Interviewer: The target is a polyketide cyclase from unclassified Candidatus Omnitrophota, possibly just one domain of it: MSNHYHFVTRWRMEGEAAVVYDLLTDPLHYERWWRGPMLKVQELKAPDERGLNQTVCFQMKGGRLPYSLKWESRCIELNKPYYFVSEVNGDFFGKGAWTFKQDGPWVDITFDWDVRVQKPAIRYFSFLLRLFFVANHNWVMRTWQESLHRELIKISRTGS

The starting design is a 64-residue minibinder: MKKISAKELLEKLEEKFDDEFSEEEKEFLRRIRGTKPGNFTPKQKFIYGLVEANGDELLELVEQ

Predicted structure:
Amino acid sequence: MSNHYHFVTRWRMEGEAAVVYDLLTDPLHYERWWRGPMLKVQELKAPDERGLNQTVCFQMKGGRLPYSLKWESRCIELNKPYYFVSEVNGDFFGKGAWTFKQDGPWVDITFDWDVRVQKPAIRYFSFLLRLFFVANHNWVMRTWQESLHRELIKISRTGS
Amino acid sequence: MKKISAKELLEKLEEKFDDEFSEEEKEFLRRIRGTKPGNFTPKQKFIYGLVEANGDELLELVEQ
């Protein structure tokens, strides 16, 4: 109901879809390249041979003010390097889906975030606090995009 | 970075989203605008602080 959010974010940057896929599915290295509000990233279960069931616990600052969000993300579907889908549970409940399309030297990246927010204070929300959540999400996605772009540039310069 | 005050931003949000805010919310926003910052209740101070911290992103929503 009022605690349901569906964001679709589209990025376009120079890079390779497979590299972006690897960066987004390697949570142990998020601290190195993502300069957003990430407080803690912990892999709870390694992926199986096909990459499925990788489970990661995320804890991140809820914008610039004093709350945090904690959730678990489990990979339930993938086709590398074209997409992967995760189920989330915790302060978020729902699904996140990443899609990658190579267009020459450019990669088009789509993130579909379709969740309920289950944190009690947010769950009782007036429209004003919904605006704060939307603003926070936009900020997080912007910082994520900037960090990913810098990491792709770094990788291209080092040939790693 | 921020080109307007938090009170000005709240006014713009109320104008932009008039049909979305409840009457209770509109009254609350008007009370913040009419209250000196030193006299804010804890709830008013919290909300005002959220507006200040998220100013750039909220302004983007107003300007859409």

Where do they meet?

Designer: On a largely helical stretch of the target from S126 to R142, and a loop from G62 to P66. The stretch presents hydrophobic F127, L128, L131 and F132, while the loop carries R64. All structures and outcomes here are computational predictions, likely but not verified by measurement. Each candidate makes substitutions in the incumbent, the best binder so far, and is compared with it.

Interviewer: What happens to binding when the binder carries F21L?

Designer: It probably improves, and this becomes the incumbent. In a binder loop, leucine packs against target F127 and L128 just as phenylalanine did, while binder E25 loses its packing on F127. A smaller hydrophobic side chain may fit more comfortably, though the contacts don't explain the gain.

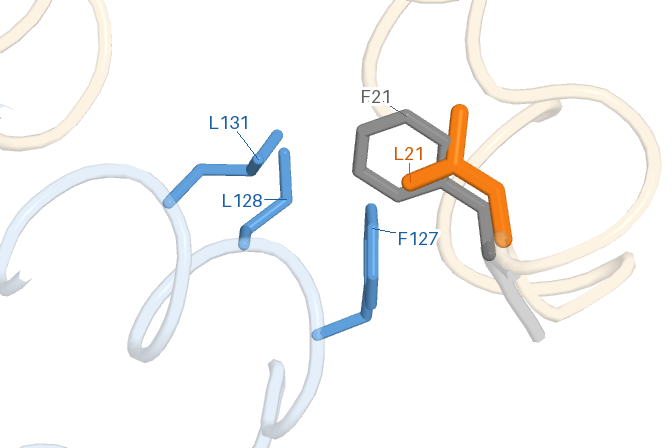
F21L beside target F127, L128 and L131, with the old side chain gray, the new one orange and target residues blue. Here and below, any dashes link polar atoms that lie close in one sampled model; only those that persist from model to model count as bonds in the text.

Interviewer: Does L58Y improve binding?

Designer: No, predicted binding is much worse. In the binder's third helix, L58 rests against target F132 and A135. With tyrosine, the model cannot place the binder reliably. The larger ring and its hydroxyl may not suit that nonpolar spot.

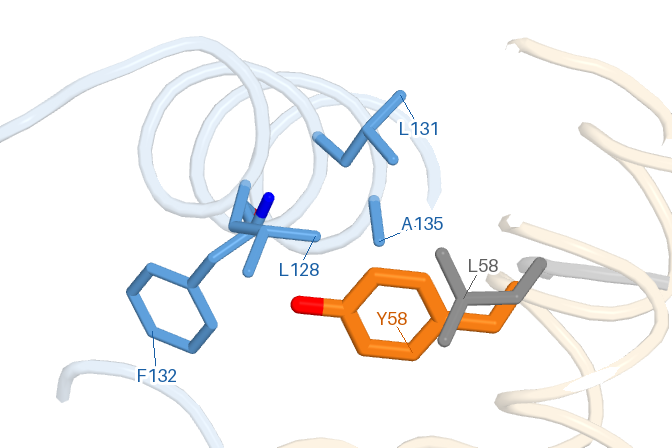
L58Y with target L131, F132 and A135.

Interviewer: Any binding benefit from I47V?

Designer: No predicted benefit, no harm, so the incumbent keeps isoleucine. Both side chains reach target F132 from the third helix, suggesting that isoleucine's extra carbon is dispensable.

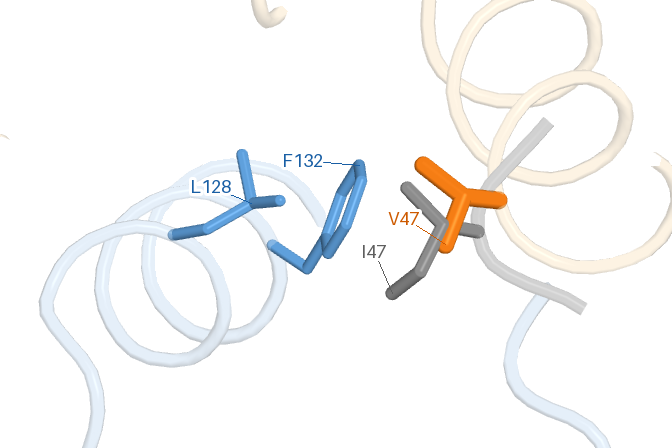
I47V with target L128 and F132.

Interviewer: How does L29Y look for binding?

Designer: Very poor; predicted binding deteriorates sharply. L29, in the binder's second helix, lies against target L128. Tyrosine leaves the binding arrangement uncertain, perhaps because it cannot reproduce the fit between two leucines.

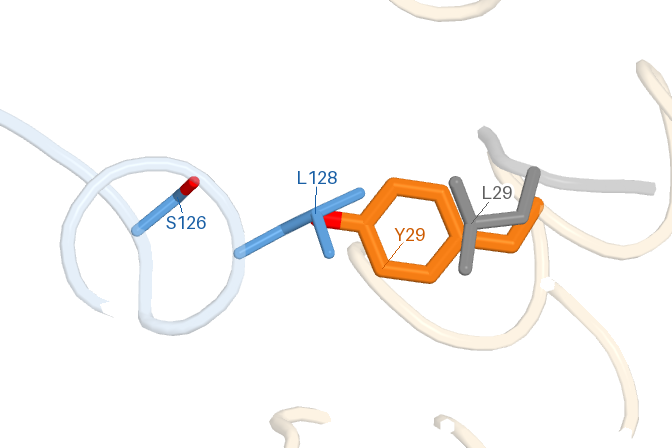
L29Y with target S126 and L128.

Interviewer: What happens with L58N?

Designer: Binding probably deteriorates a great deal. Leucine's packing on target F132 and A135 gives way to no dependable complex. Since both a small amide and a large aromatic fare badly, I infer that the position needs leucine's combination of shape and nonpolar character.

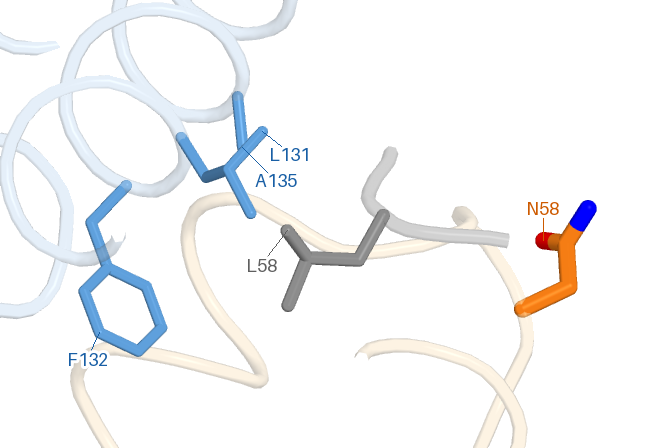
L58N laid onto the earlier design's pose, with target L131, F132 and A135.

Interviewer: Do E25M and L29W together improve binding?

Designer: No, the prediction is far worse. In the second helix, E25 hydrogen-bonds to the backbone of target F127 and L128, and L29 packs against L128. The candidate has no convincing placement. Methionine cannot replace those bonds and tryptophan is bulky, so either could be responsible.

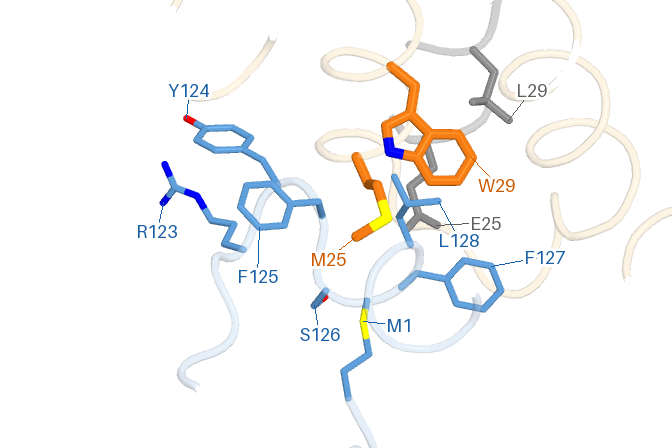
E25M and L29W with target S126, F127 and L128.

Interviewer: Any benefit from L29R with F46I?

Designer: None. The pair is a severe predicted liability. Arginine puts a charge where leucine met target L128, while F46, in the third helix, had no consistent target contact but might support the binder's fold. The model settles on no arrangement, and I can't separate the two effects.

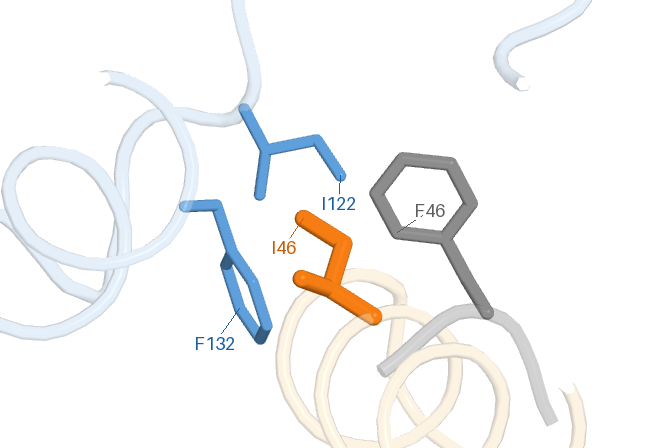
F46I laid onto the earlier design's pose, with target I122 and F132.

Interviewer: How does V51F with A53G look?

Designer: Poor; modelled binding deteriorates. Both sit in the third helix. V51 packed against target F132, whereas phenylalanine meets L128. A53 lay against target R64 and hydrogen-bonded to it through its backbone, but glycine only grazes it. Binder E25 regains packing on target F127. The shifted packing or glycine's tendency to loosen a helix could account for the loss.

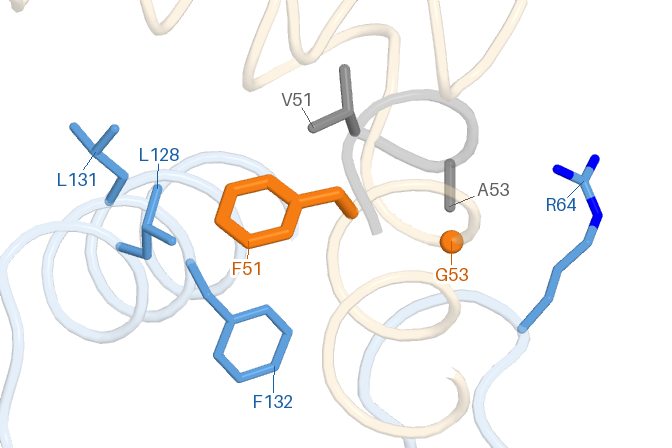
V51F and A53G with target R64, L128 and F132.

Interviewer: What happens when the binder carries E25V?

Designer: Binding probably falls steeply, and no reliable complex emerges. Glutamate's carboxylate can accept hydrogen bonds from the backbone NH groups of target F127 and L128, a common way to cap the start of a helix. Valine's side chain cannot, which plausibly explains the result.

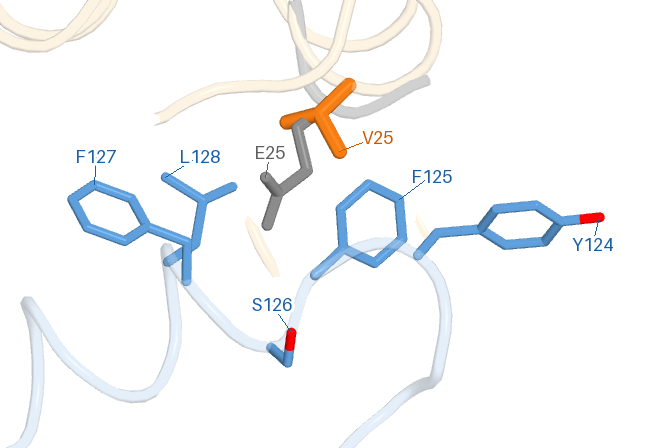
E25V with target S126, F127 and L128.

Interviewer: Does L61Y improve binding?

Designer: No, it is expected to make binding much worse. L61, late in the third helix, touches target V134. With tyrosine the binder's position becomes uncertain. The ring may be too large, though one replacement can't establish that.

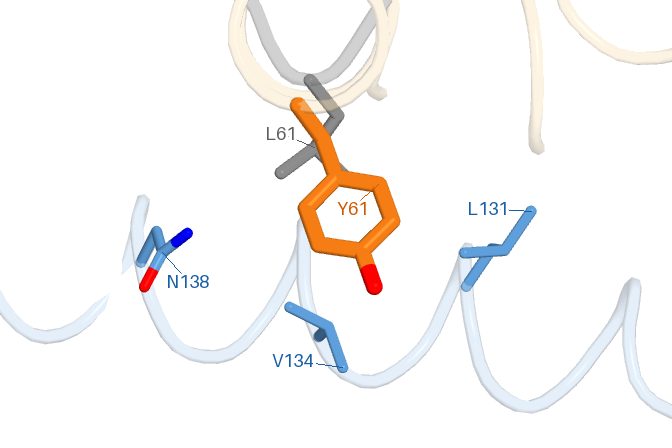
L61Y with target L131, V134 and N138.

Interviewer: Any benefit from E57V?

Designer: None. It's a predicted liability. From the third helix, E57 lies along target A135 and W139 and forms a salt bridge with R142. Valine lacks both the reach and the charge, which may be why the model finds no secure placement.

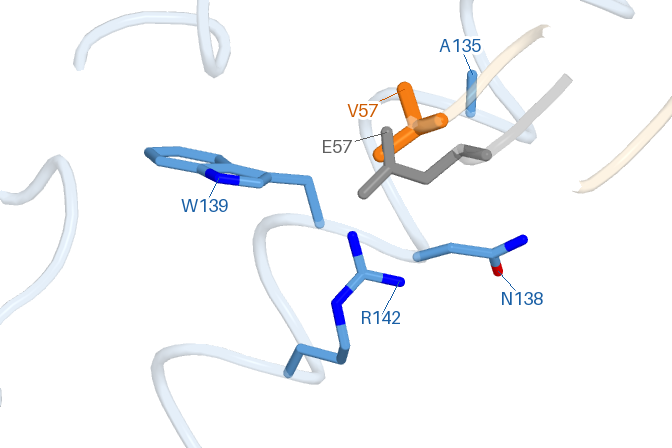
E57V with target A135, W139 and R142.

Interviewer: How does E57Q look?

Designer: Very poor; computed binding deteriorates greatly, again without a trustworthy complex. Glutamine keeps glutamate's length but cannot form the salt bridge with target R142, so charge seems to matter. The contacts don't explain why it fares worse than valine.

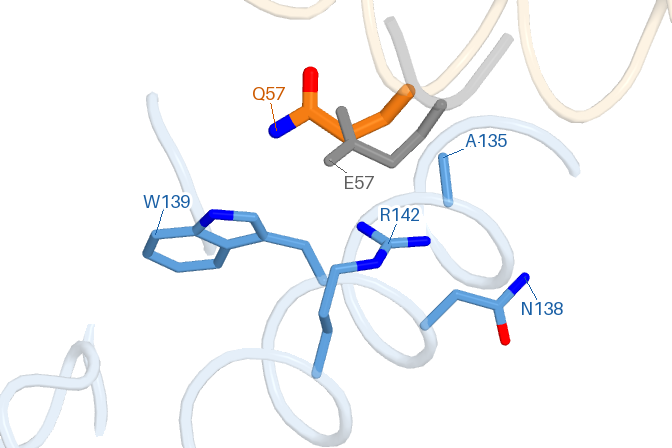
E57Q with target A135, W139 and R142.

Interviewer: What happens with R31S and D56E together?

Designer: Binding probably improves, and the incumbent takes both. Position 31, in the second helix, has no lasting target contact before or after. In the third helix, D56 had none either, but the longer glutamate just reaches target R142, and binder E57 gains packing on that arginine. Better charge pairing is plausible, but neither substitution is tested alone.

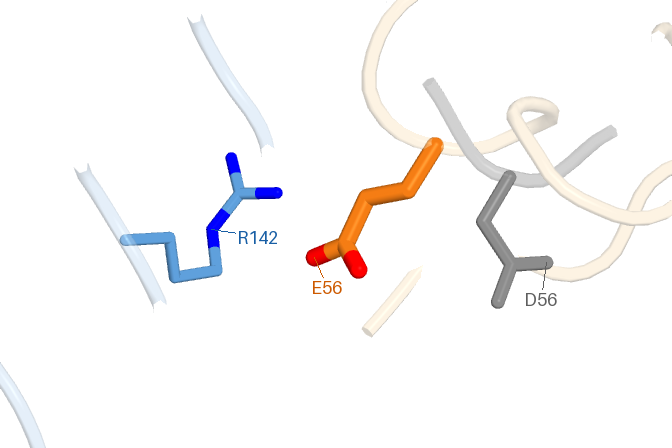
D56E with target R142.

Interviewer: Does V51E improve binding?

Designer: No, predicted binding is far worse. Glutamate still lies against target F132, as valine did, while binder E25 loses packing on target L128. Pressing a charge against a hydrophobic ring probably costs it favorable contact with water, so keeping a contact need not preserve its value.

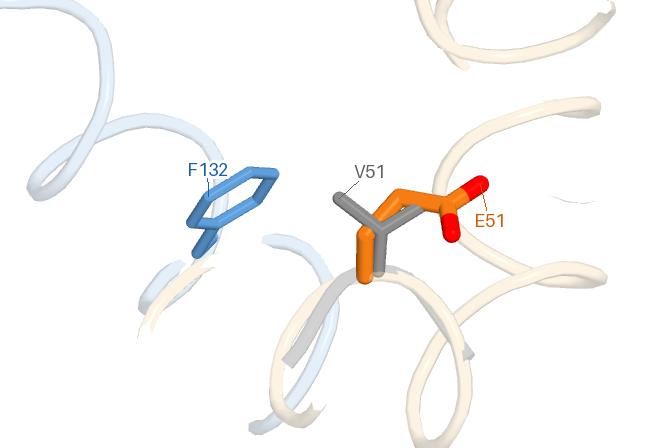
V51E with target F132, the old binder laid onto the new pose.

Interviewer: Any benefit from E20S with E25L?

Designer: None; the model predicts a heavy loss. E20, in the first helix, packed against target F127. E25 hydrogen-bonded to target S126 and the backbone of F127 and L128, and packed on L128. The candidate cannot be placed with confidence. Losing those bonds fits the E25V result, although the shorter serine may contribute.

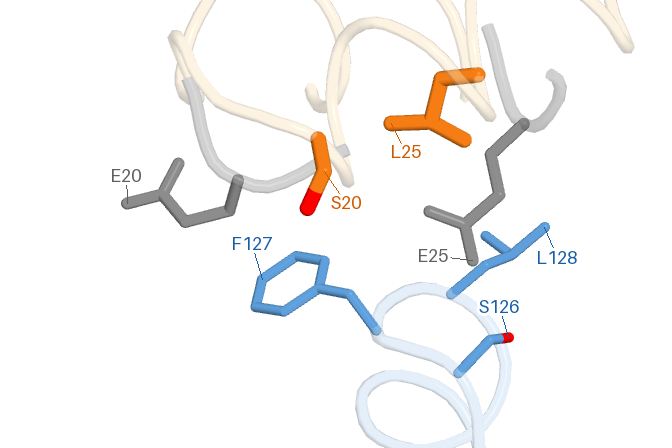
E20S and E25L laid onto the earlier design's pose, with target S126, F127 and L128.

Interviewer: How does E25R look?

Designer: Very poor; expected binding drops sharply. Arginine only brushes target S126, the hydrogen bonds disappear, and binder L21 loses contact with target L128. Arginine's side chain donates hydrogen bonds rather than accepting them, so I infer that this spot wants an acceptor, not just any polar residue.

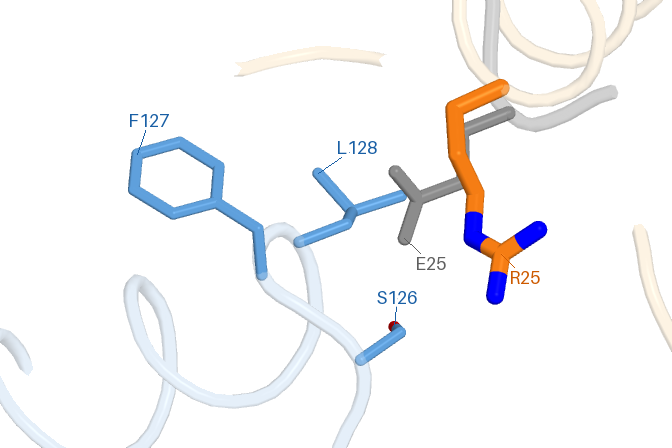
E25R with target S126, F127 and L128.

Interviewer: What happens with E20K and L21P?

Designer: Binding probably deteriorates severely. Both original residues packed against target F127, with L21 also covering L128, and now no dependable arrangement appears. Lysine reverses a charge, while proline shortens the side chain and constrains the loop. Either could do the damage.

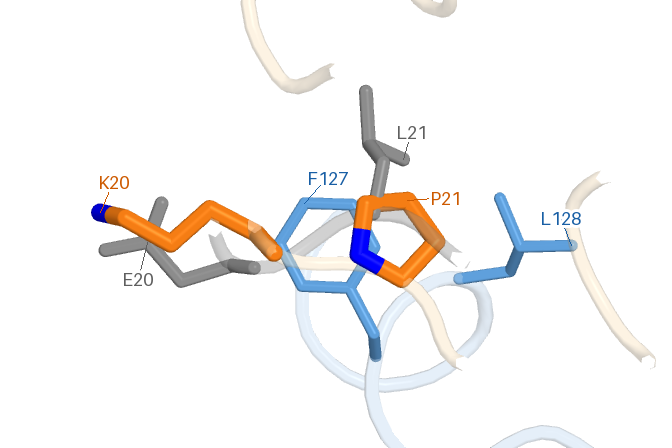
E20K and L21P with target F127 and L128.

Interviewer: Do L29I and E57V together improve binding?

Designer: No, the prediction is much worse, with the binder's placement unresolved. L29 met target L128, while E57 packed against target A135, N138, W139 and R142, forming its salt bridge with the last. E57V alone cost less, hinting that isoleucine's different branching also hurts, but that comparison used an earlier incumbent.

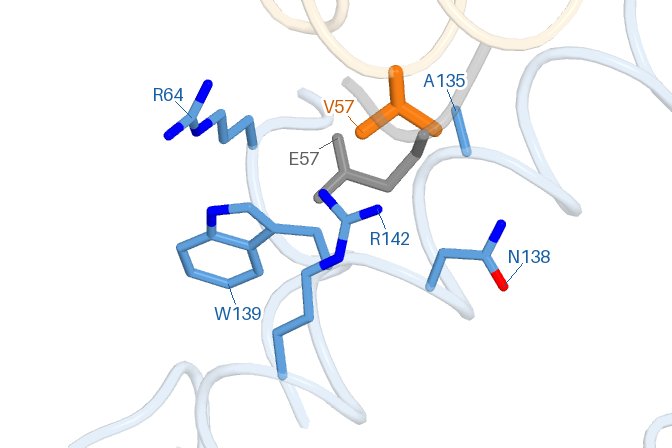
E57V with target A135, N138, W139 and R142.

Interviewer: Any benefit from N54Y?

Designer: Yes, a predicted benefit, and it becomes the incumbent. In the third helix, asparagine touched only target A135. Tyrosine packs against target R64, A135, N136 and W139, and hydrogen-bonds to N136 and the backbone of R64. It seems to span the gap between the target's loop and helix, offering a broad ring for packing and a hydroxyl for polar partners.

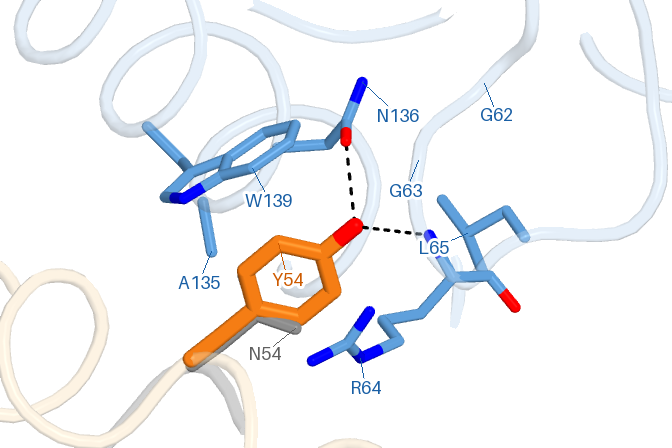
N54Y with target R64, A135, N136 and W139.

Interviewer: Which design is best overall?

Designer: The one carrying F21L, R31S, N54Y and D56E. Its predicted binding is far better than the starting design's, and its interface is modelled with confidence: MKKISAKELLEKLEEKFDDELSEEEKEFLRSIRGTKPGNFTPKQKFIYGLVEAYGEELLELVEQ

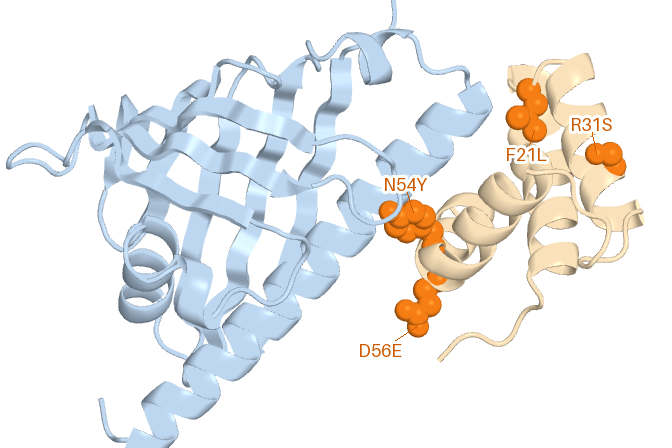
The whole final complex, with the target pale blue, the binder pale orange and side chains that differ from the start as orange spheres.

Interviewer: What does this target want from a binder?

Designer: The predictions favor a close-fitting hydrophobic surface with specific polar anchors. Binder F17, E20, L21 and L29 cover the patch of target F127, L128 and L131. Binder I47, L50, V51 and L58 gather around target F132, and L61 meets target V134. Among the residues tried, leucine is preferred at binder positions 21, 29, 58 and 61, valine at 51, and either isoleucine or valine at 47.

The favored anchors are binder E25, accepting hydrogen bonds from the target backbone at F127 and L128, and binder E57, pairing with target R142. Binder E56 and E60 also form salt bridges with that arginine in the final model. At binder position 54, tyrosine links target R64 to N136 and W139.

The predictions argue against replacing E25 or E57, putting a charge at 51, putting asparagine at 58, or swapping the leucines at 29, 58 and 61 for tyrosine. They favor that large ring at 54, where it appears to find both room and hydrogen-bonding partners.